The starting design was an antibody Fv, a pair of heavy and light variable domains, directed at a DUF3969 domain-containing protein from Pseudomonas. It could not be placed on the target with any confidence, so there was no reliable picture of its interface.

Target sequence: MEKTVALAIEALEPEEATRLVCALALGLLRAVQDEAIDLEEAERLLFSPRTAHTLQHKGLGPELPQLILECCELEDVLSLIPERFAHNVEAMAERFSSLLKGDAGYEERTRKKAGRVDLYVIR

Starting design: VH: EVQLVQSGAEVKKPGSSVKVSCKASGGTFSTPGVSWVRQAPGQGLEWMGGILASFRAMNYAQKFQGRVTITADESTSTAYMELSSLRSEDTAVYYCARKRGGTIHHDSWGQGTLVTVSS VL: NFMLTQPHSVSESPGKTVTISCTRSSGKIGGSYAYWYQQRPGSAPTTVIYRANERPSGVPDRFSGSIDSSSNSASLTISGLKTEDEADYYCQSAHFKDADVVFGGGTKLTVL

Predicted starting complex, target first:
Amino acid sequence: MEKTVALAIEALEPEEATRLVCALALGLLRAVQDEAIDLEEAERLLFSPRTAHTLQHKGLGPELPQLILECCELEDVLSLIPERFAHNVEAMAERFSSLLKGDAGYEERTRKKAGRVDLYVIR
Amino acid sequence: EVQLVQSGAEVKKPGSSVKVSCKASGGTFSTPGVSWVRQAPGQGLEWMGGILASFRAMNYAQKFQGRVTITADESTSTAYMELSSLRSEDTAVYYCARKRGGTIHHDSWGQGTLVTVSS
Amino acid sequence: NFMLTQPHSVSESPGKTVTISCTRSSGKIGGSYAYWYQQRPGSAPTTVIYRANERPSGVPDRFSGSIDSSSNSASLTISGLKTEDEADYYCQSAHFKDADVVFGGGTKLTVL
Repeated sequence: MEKTVALAIEALEPEEATRLVCALALGLLRAVQDEAIDLEEAERLLFSPRTAHTLQHKGLGPELPQLILECCELEDVLSLIPERFAHNVEAMAERFSSLLKGDAGYEERTRKKAGRVDLYVIR
Repeated sequence: EVQLVQSGAEVKKPGSSVKVSCKASGGTFSTPGVSWVRQAPGQGLEWMGGILASFRAMNYAQKFQGRVTITADESTSTAYMELSSLRSEDTAVYYCARKRGGTIHHDSWGQGTLVTVSS
Repeated sequence: NFMLTQPHSVSESPGKTVTISCTRSSGKIGGSYAYWYQQRPGSAPTTVIYRANERPSGVPDRFSGSIDSSSNSASLTISGLKTEDEADYYCQSAHFKDADVVFGGGTKLTVL
């Protein structure tokens, strides 16, 4: 089986990378709610401990890696308390949205020049 | 790897309550979450409800609504299941269980707690 | 809510293959949302299949799972049967639109 990259993200700044990952997470959560993908696919694409480790290693933490790890527990909701899944997906979406919006000072205070950020998820 | 250790066996009278504990140790994620499942002698598995404290989420099976309360104490990594108004048909082994999602899956079941309800 | 129907018992000889079915009565069984548990007498259950076809660490690759959307069922297949596989097997189906978690009635596997 060939080793492939399931997802590659390239951004010029860490803040831009954070925003792209948050936007992707929101899209995946919505796609799961809409049954366009199942949760296992979202886990392969983004919501895994390996992804969280990669984000931390690339200096995109600590908030974003923690949110990714918490999304890994959504499968537990399905297997333990499925009636709560939709609510928990919404709660995670609100937290990613807040992180994305929490860059309110982004435009005013920080146009940091950081090195290029490449994120890969290898399957 | 998470290990789940439950409180010991109990003998109860009809009409009383029982509270079973389930303590998590080890593991790679911060928040204990468990499902509670019981098994009457010679019978199959029956879901009672569950809790995932990190999302402040809990739900109870319709059959037990009003009699079961499931809680968690994050500071001690312990979940609790309390069943009230006990009857003889509540005699069972009570299990706590959880699964971890993501690409690294770890599954844990507690050892079980026998609750005997007799007059 | 819904029911999960399993055969009450199955049996087969060592070295052979068995398949245990789990049919959901209403609502879609879901592609990746089926789980299988093994319970030996006197012991707590253990997970042998999660997410329809994945094995936890330590579960031999002779255990496999599948979903058949047309019959709305999940299946557990155990190849190369060994006497230690003799146990009760329970399926579980979960979908985010479900109110309750439901287990199948269980299947007693006898290895003769």

All structures and binding outcomes here are predictions, with no experimental measurements behind them. Residues are numbered sequentially along each chain, and the antibody's are marked heavy or light. Each step mutated the template, meaning the best design up to that point.

## Step 1: heavy R100S

The mutation R100S in heavy CDR3 was expected to reduce affinity. It exchanged a long, positively charged side chain for a small polar one, but neither version had a dependable pose, so no particular contact could be blamed. The starting design remained the template.

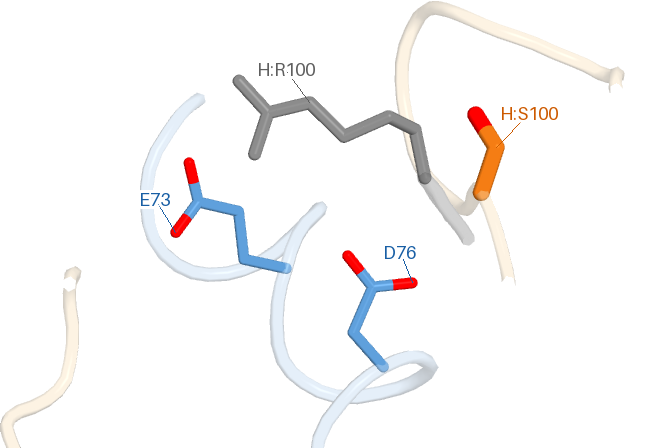
Heavy R100S is shown with the old side chain in gray, the new one in orange, and target Glu73 and Asp76 in blue. In every panel, a dashed line is a polar contact in that particular model; the description keeps to bonds found in a majority of the models.

## Step 2: light F96I and D100Y

With F96I and D100Y together in light CDR3, predicted affinity decreased. An aromatic ring became a branched aliphatic group, and an acid became an aromatic ring. The binding mode stayed uncertain, and the effects of the two mutations could not be separated. The pair was set aside.

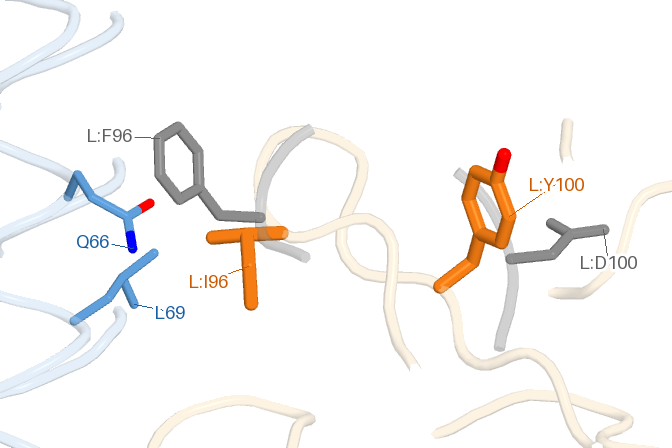
Light F96I and D100Y are shown with target Gln66 and Leu69, with the old binder laid onto the new pose.

## Step 3: light H95D

Predicted affinity decreased with H95D in light CDR3. Aspartate brought a negative charge into the loop, but without a trustworthy pose there were no contacts to explain the result. Light His95 was retained.

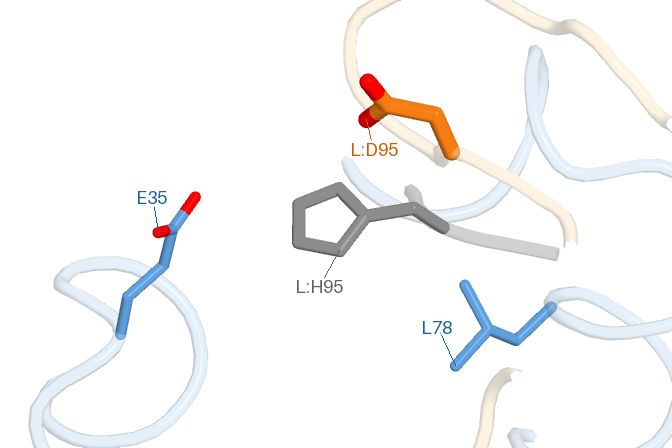
Light H95D is shown with target Glu35 and Leu78.

## Step 4: heavy G101L

G101L in heavy CDR3 was expected to reduce affinity. Replacing glycine adds bulk and restricts the backbone, and either could have mattered, though the antibody's placement was still too uncertain to tell. The template did not change.

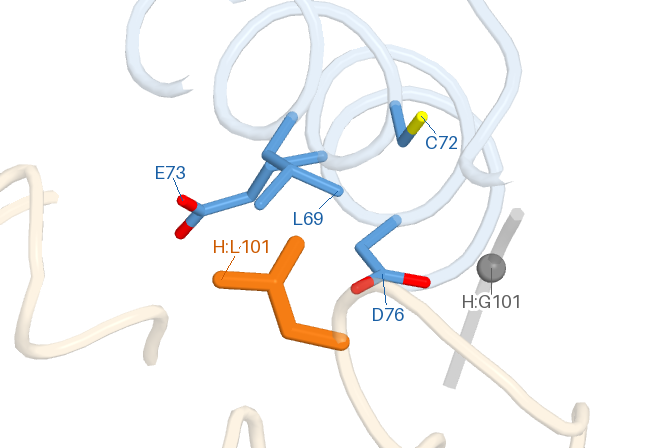
Heavy G101L is shown with target Leu69, Cys72, Glu73 and Asp76, with the old binder laid onto the new pose.

## Step 5: heavy A57S and light F96I

When A57S in heavy CDR2 was combined with F96I in light CDR3, predicted affinity increased, and a credible pose emerged for the first time. Heavy Ser57 rested against target Arg84 and made a hydrogen bond to target Asn88, a fitting role for a small hydroxyl side chain. Light Ile96 lay against target Gln33, Glu35, Leu78 and Phe85, the last two offering hydrophobic partners for its branched side chain.

Neither mutation was tested alone, so the gain belonged to the pair. Light F96I had also been part of the unfavorable pair in step 2, which showed that the outcome depended on what accompanied it. Both mutations entered the template.

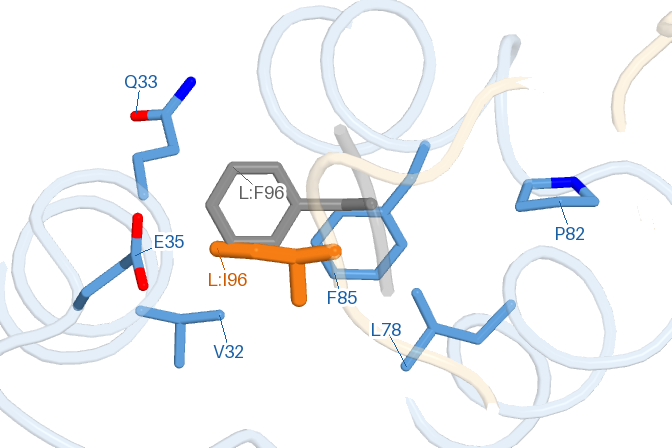
Light F96I is shown with target Val32, Gln33, Glu35, Leu78, Pro82 and Phe85.

## Step 6: heavy D107F

D107F in heavy CDR3 was expected to enhance affinity. The aspartate had made no lasting contact with the target, whereas the phenylalanine settled against target Ser79 and Leu80. Heavy Leu52 also gained contact with target Leu80, and heavy Lys99 met target Asp76 in a salt bridge, while the backbone of heavy Gly101 lost its hydrogen bond to that aspartate.

Covering a target leucine with hydrophobic side chains probably helped. Removing a negative charge may also have left heavy Lys99 freer to pair with the target. The mutation was carried forward.

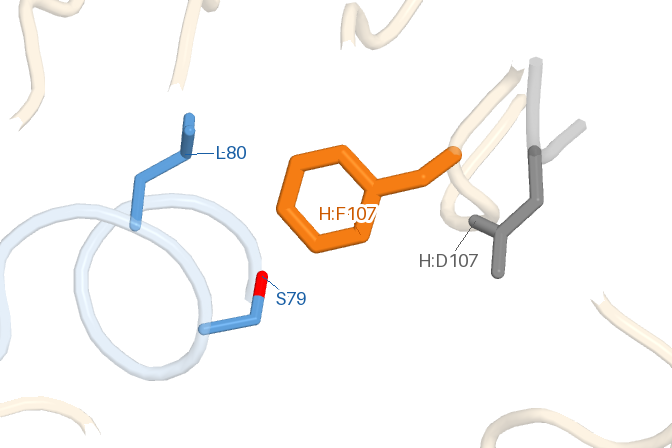
Heavy D107F is shown with target Ser79 and Leu80.

## Step 7: light E54R and A99P

After E54R in light CDR2 and A99P in light CDR3, predicted affinity decreased sharply. Light Glu54 had lacked a steady partner, and the arginine formed a salt bridge with target Glu40. Light Pro99, like the alanine before it, only grazed target Pro82 and Glu83. Light Tyr35 gained a hydrogen bond to target Glu75.

These contacts looked favorable and did not explain the loss: an added salt bridge was no guarantee of a better prediction. Neither mutation was kept.

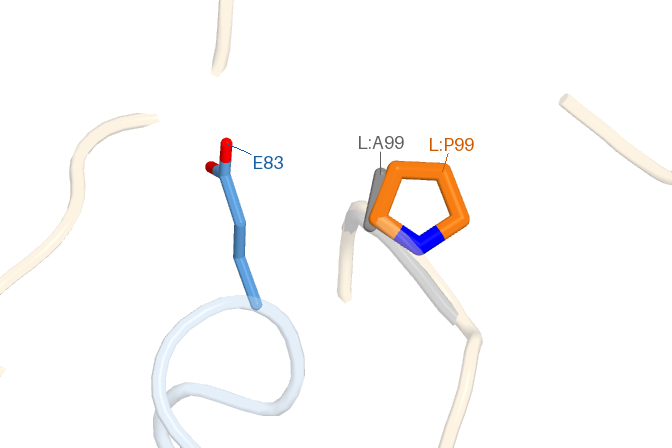
Light A99P is shown with target Glu83.

## Step 8: heavy G102F and light Y33P

Together, G102F in heavy CDR3 and Y33P in light CDR1 were expected to reduce affinity. Heavy Gly102 had made a backbone hydrogen bond to target Glu73, which the phenylalanine traded for packing against target Leu69 and Glu73.

Light Tyr33 had spread across target Leu39, Glu40, Glu75 and Leu78, with hydrogen bonds to the target's Glu40 backbone and to its Glu43. Proline kept only the contact with target Leu78. Light Lys97 also parted from target Glu35. Both mutations removed hydrogen bonds, so either could have contributed, and the template stayed as it was.

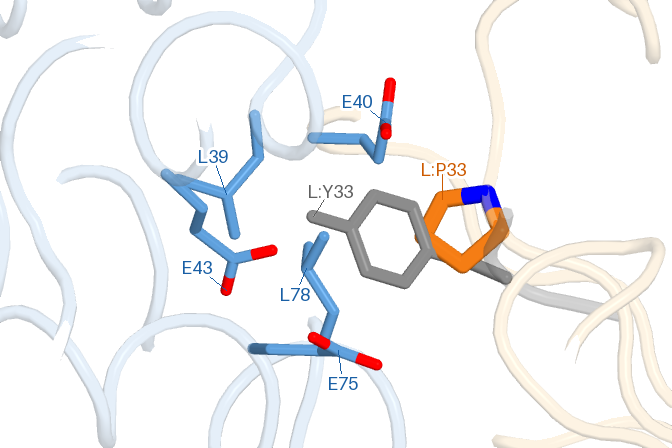
Light Y33P is shown with target Leu39, Glu40, Glu43, Glu75 and Leu78.

## Step 9: light Y33P

With light Y33P on its own, predicted affinity decreased. Proline again reached only target Leu78, and both of the tyrosine's hydrogen bonds disappeared. Elsewhere, heavy Leu52 lost contact with target Leu80, light Ser32 with target Glu40, and light Ile96 with target Val32.

Tyrosine seemed well suited to this mixed patch, with a ring to cover the leucines and a hydroxyl for the polar groups. Proline offered little of that surface and no hydrogen bond donor, and it may also have altered the loop. Light Tyr33 stayed.

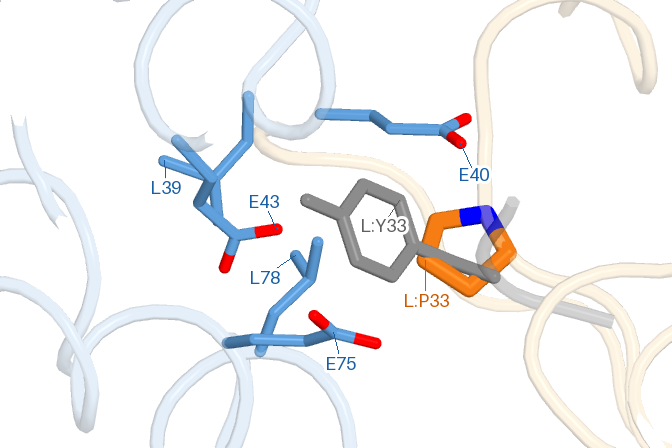
Light Y33P is shown alongside target Leu39, Glu40, Glu43, Glu75 and Leu78.

## Step 10: heavy I51L

Predicted affinity increased with I51L in heavy CDR2. Isoleucine and leucine both merely brushed target Leu80 and Ile81, so the contacts did not account for the gain. The two side chains differ in where they branch, and the change may have helped seat the loop, but that was only an inference. Heavy Leu51 became part of the template.

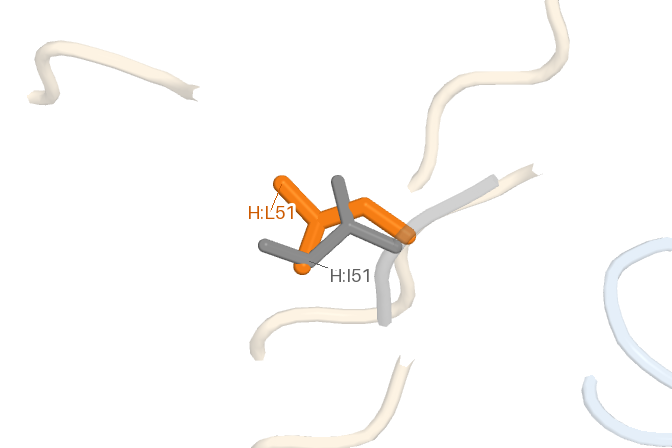
Heavy I51L is shown, with no target residue close enough to be drawn.

## Step 11: heavy G102F

Heavy G102F alone was expected to reduce affinity. The new ring lay against target Leu69, Glu70 and Glu73, but the glycine's backbone hydrogen bond to target Glu73 was gone. A hydrophobic ring on a largely acidic stretch was probably poor compensation for that bond, which may have depended on glycine's small size or flexibility. The template kept its glycine.

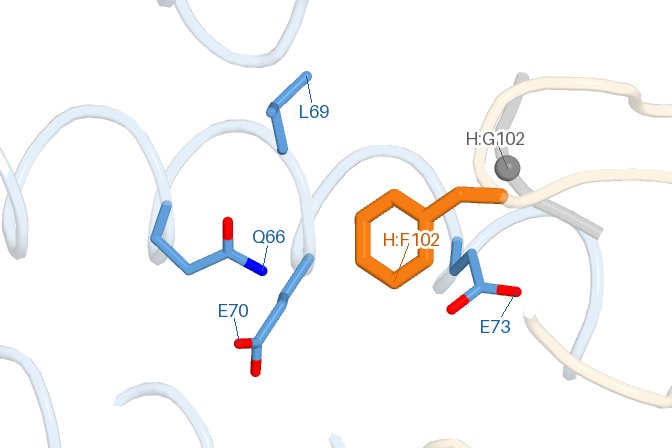
Heavy G102F is shown with target Gln66, Leu69, Glu70 and Glu73.

## Step 12: heavy G102F and light A34L

Pairing heavy G102F with A34L in light CDR1 brought a large decrease in predicted affinity. The backbone bond to target Glu73 was lost again, and the ring now met target Pro49, Leu69 and Cys72. Light position 34 had no stable target contact as either alanine or leucine.

The wider interface rearranged. Heavy Lys99 gained a salt bridge and heavy His105 a hydrogen bond, both with target Glu75, and light Ser32 gained a hydrogen bond to target Asp38. Meanwhile, target Leu80 lost its backbone hydrogen bond from heavy Trp47 and its contact with heavy Leu52, and heavy Thr103 left target Pro49.

Because the loss exceeded that in step 11, light A34L appeared to add harm in this combination, perhaps by crowding neighboring loops from within the antibody. Both mutations were discarded.

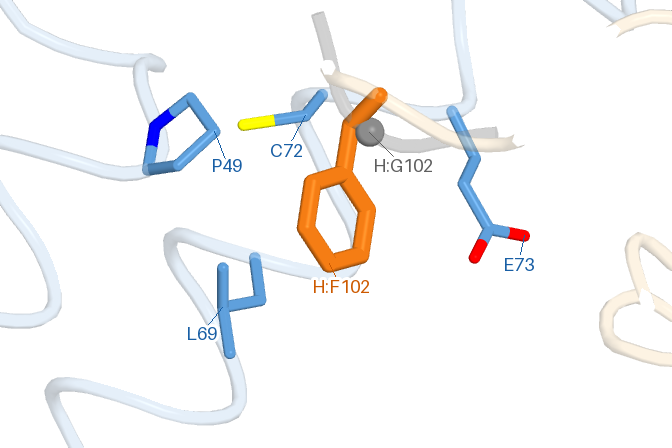
Heavy G102F is shown with target Pro49, Leu69, Cys72 and Glu73, with the old binder laid onto the new pose.

## Step 13: light D98I

D98I in light CDR3 was expected to reduce affinity greatly. The aspartate had rested against target Pro82, with its backbone hydrogen bonded to the backbone of target Glu83. With isoleucine, the antibody could no longer be placed reliably.

Even a backbone bond can depend on the side chain, since aspartate readily adopts turn conformations that beta-branched isoleucine disfavors. A change in loop shape was therefore a plausible cause. Light Asp98 was retained.

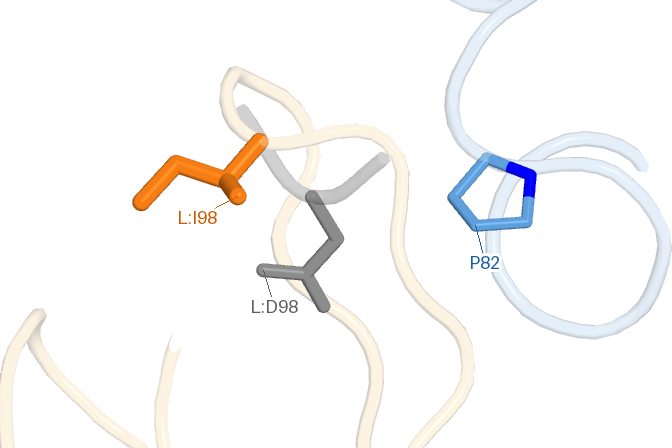
Light D98I is shown with target Pro82, with the variant laid onto the earlier design's pose.

## Step 14: heavy G102F and light E54R

Predicted affinity decreased when heavy G102F was combined with light E54R. The phenylalanine once more replaced a backbone hydrogen bond with packing against target Leu69 and Glu73, and the arginine again formed a salt bridge with target Glu40. Heavy Trp47 lost its bond to the target Leu80 backbone, while light Ser32 and light Ile96 lost contact with target Glu40 and Val32, respectively.

The salt bridge did not rescue heavy G102F, although the effect of light E54R alone remained unknown. The template was unchanged.

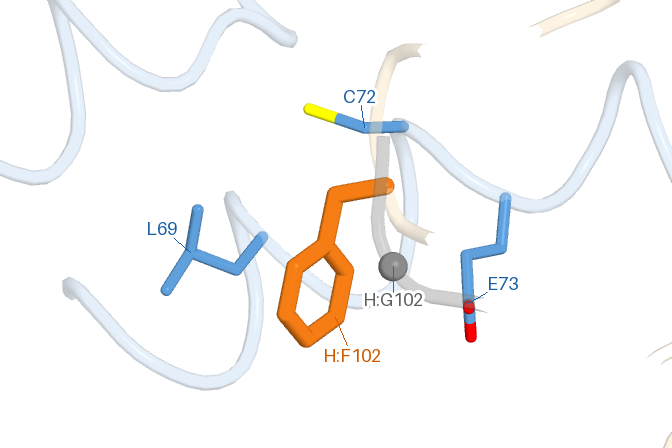
Heavy G102F is shown with target Leu69, Cys72 and Glu73.

## Step 15: heavy F55L and light A99P

F55L in heavy CDR2, together with light A99P, left predicted affinity about the same. Heavy Phe55 had touched target Glu73, Leu74, Val77, Asn88 and Met92, whereas leucine reached only the methionine. Heavy Ser57 lost its packing against target Arg84, and heavy Asn59 its hydrogen bond to target Glu83. Light position 99 still only skimmed target Pro82 and Glu83.

The thinner contacts did not explain the even result, which suggested that the aromatic ring was dispensable in this combination. With no gain, the template was kept.

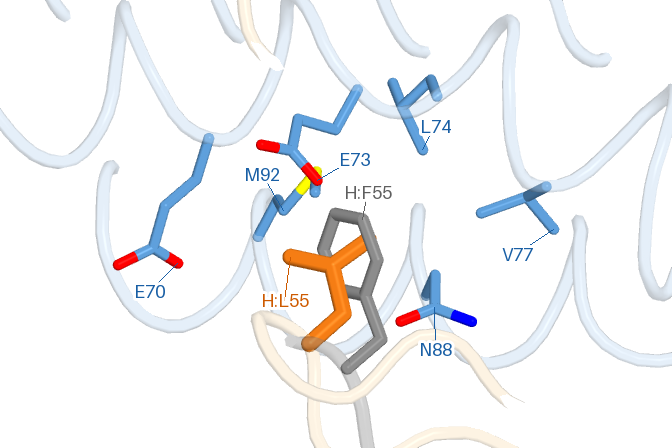
Heavy F55L is shown with target Glu70, Glu73, Leu74, Val77, Asn88 and Met92.

## The final design

The best design was the template from step 10, carrying heavy I51L, A57S and D107F and light F96I. Its predicted affinity was far higher than that of the start, and its interface was modelled with moderate confidence.

Final design: VH: EVQLVQSGAEVKKPGSSVKVSCKASGGTFSTPGVSWVRQAPGQGLEWMGGLLASFRSMNYAQKFQGRVTITADESTSTAYMELSSLRSEDTAVYYCARKRGGTIHHFSWGQGTLVTVSS VL: NFMLTQPHSVSESPGKTVTISCTRSSGKIGGSYAYWYQQRPGSAPTTVIYRANERPSGVPDRFSGSIDSSSNSASLTISGLKTEDEADYYCQSAHIKDADVVFGGGTKLTVL

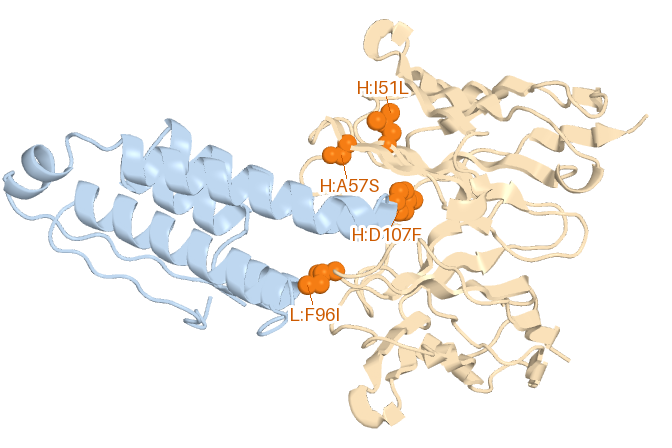
The whole final complex is shown with the target in pale blue, the binder in pale orange, and the side chains that differ from the start as orange spheres.

## What the predictions favored

The site was mostly helical, with hydrophobic residues set among many acids. The predictions favored nonpolar cover for the hydrophobic part: heavy Phe107, heavy Leu52 and light Val101 on target Leu80, and light Ile96 against target Leu78 and Phe85. Of these, only heavy Phe107 was supported by a single mutation, while light Ile96 arrived together with the small, polar heavy Ser57. Leucine was preferred to isoleucine at heavy 51, and heavy 55 appeared to accept either phenylalanine or leucine.

The acids were met by positive charges and hydrogen bond donors. Heavy Lys99 paired with target Asp76, and light Arg51 with target Glu43 and Glu75, though neither position was varied. Light His95 formed a hydrogen bond to target Glu35. The predictions also favored keeping tyrosine at light 33 for its ring and hydroxyl, and glycine at heavy 102 and aspartate at light 98, whose backbones bonded to the target.

They argued against proline at light 33, phenylalanine at heavy 102 (especially alongside leucine at light 34) and isoleucine at light 98. Overall, they favored covering the surface around target Leu80 while preserving these loop residues, and extra salt bridges did not make up for disturbing them.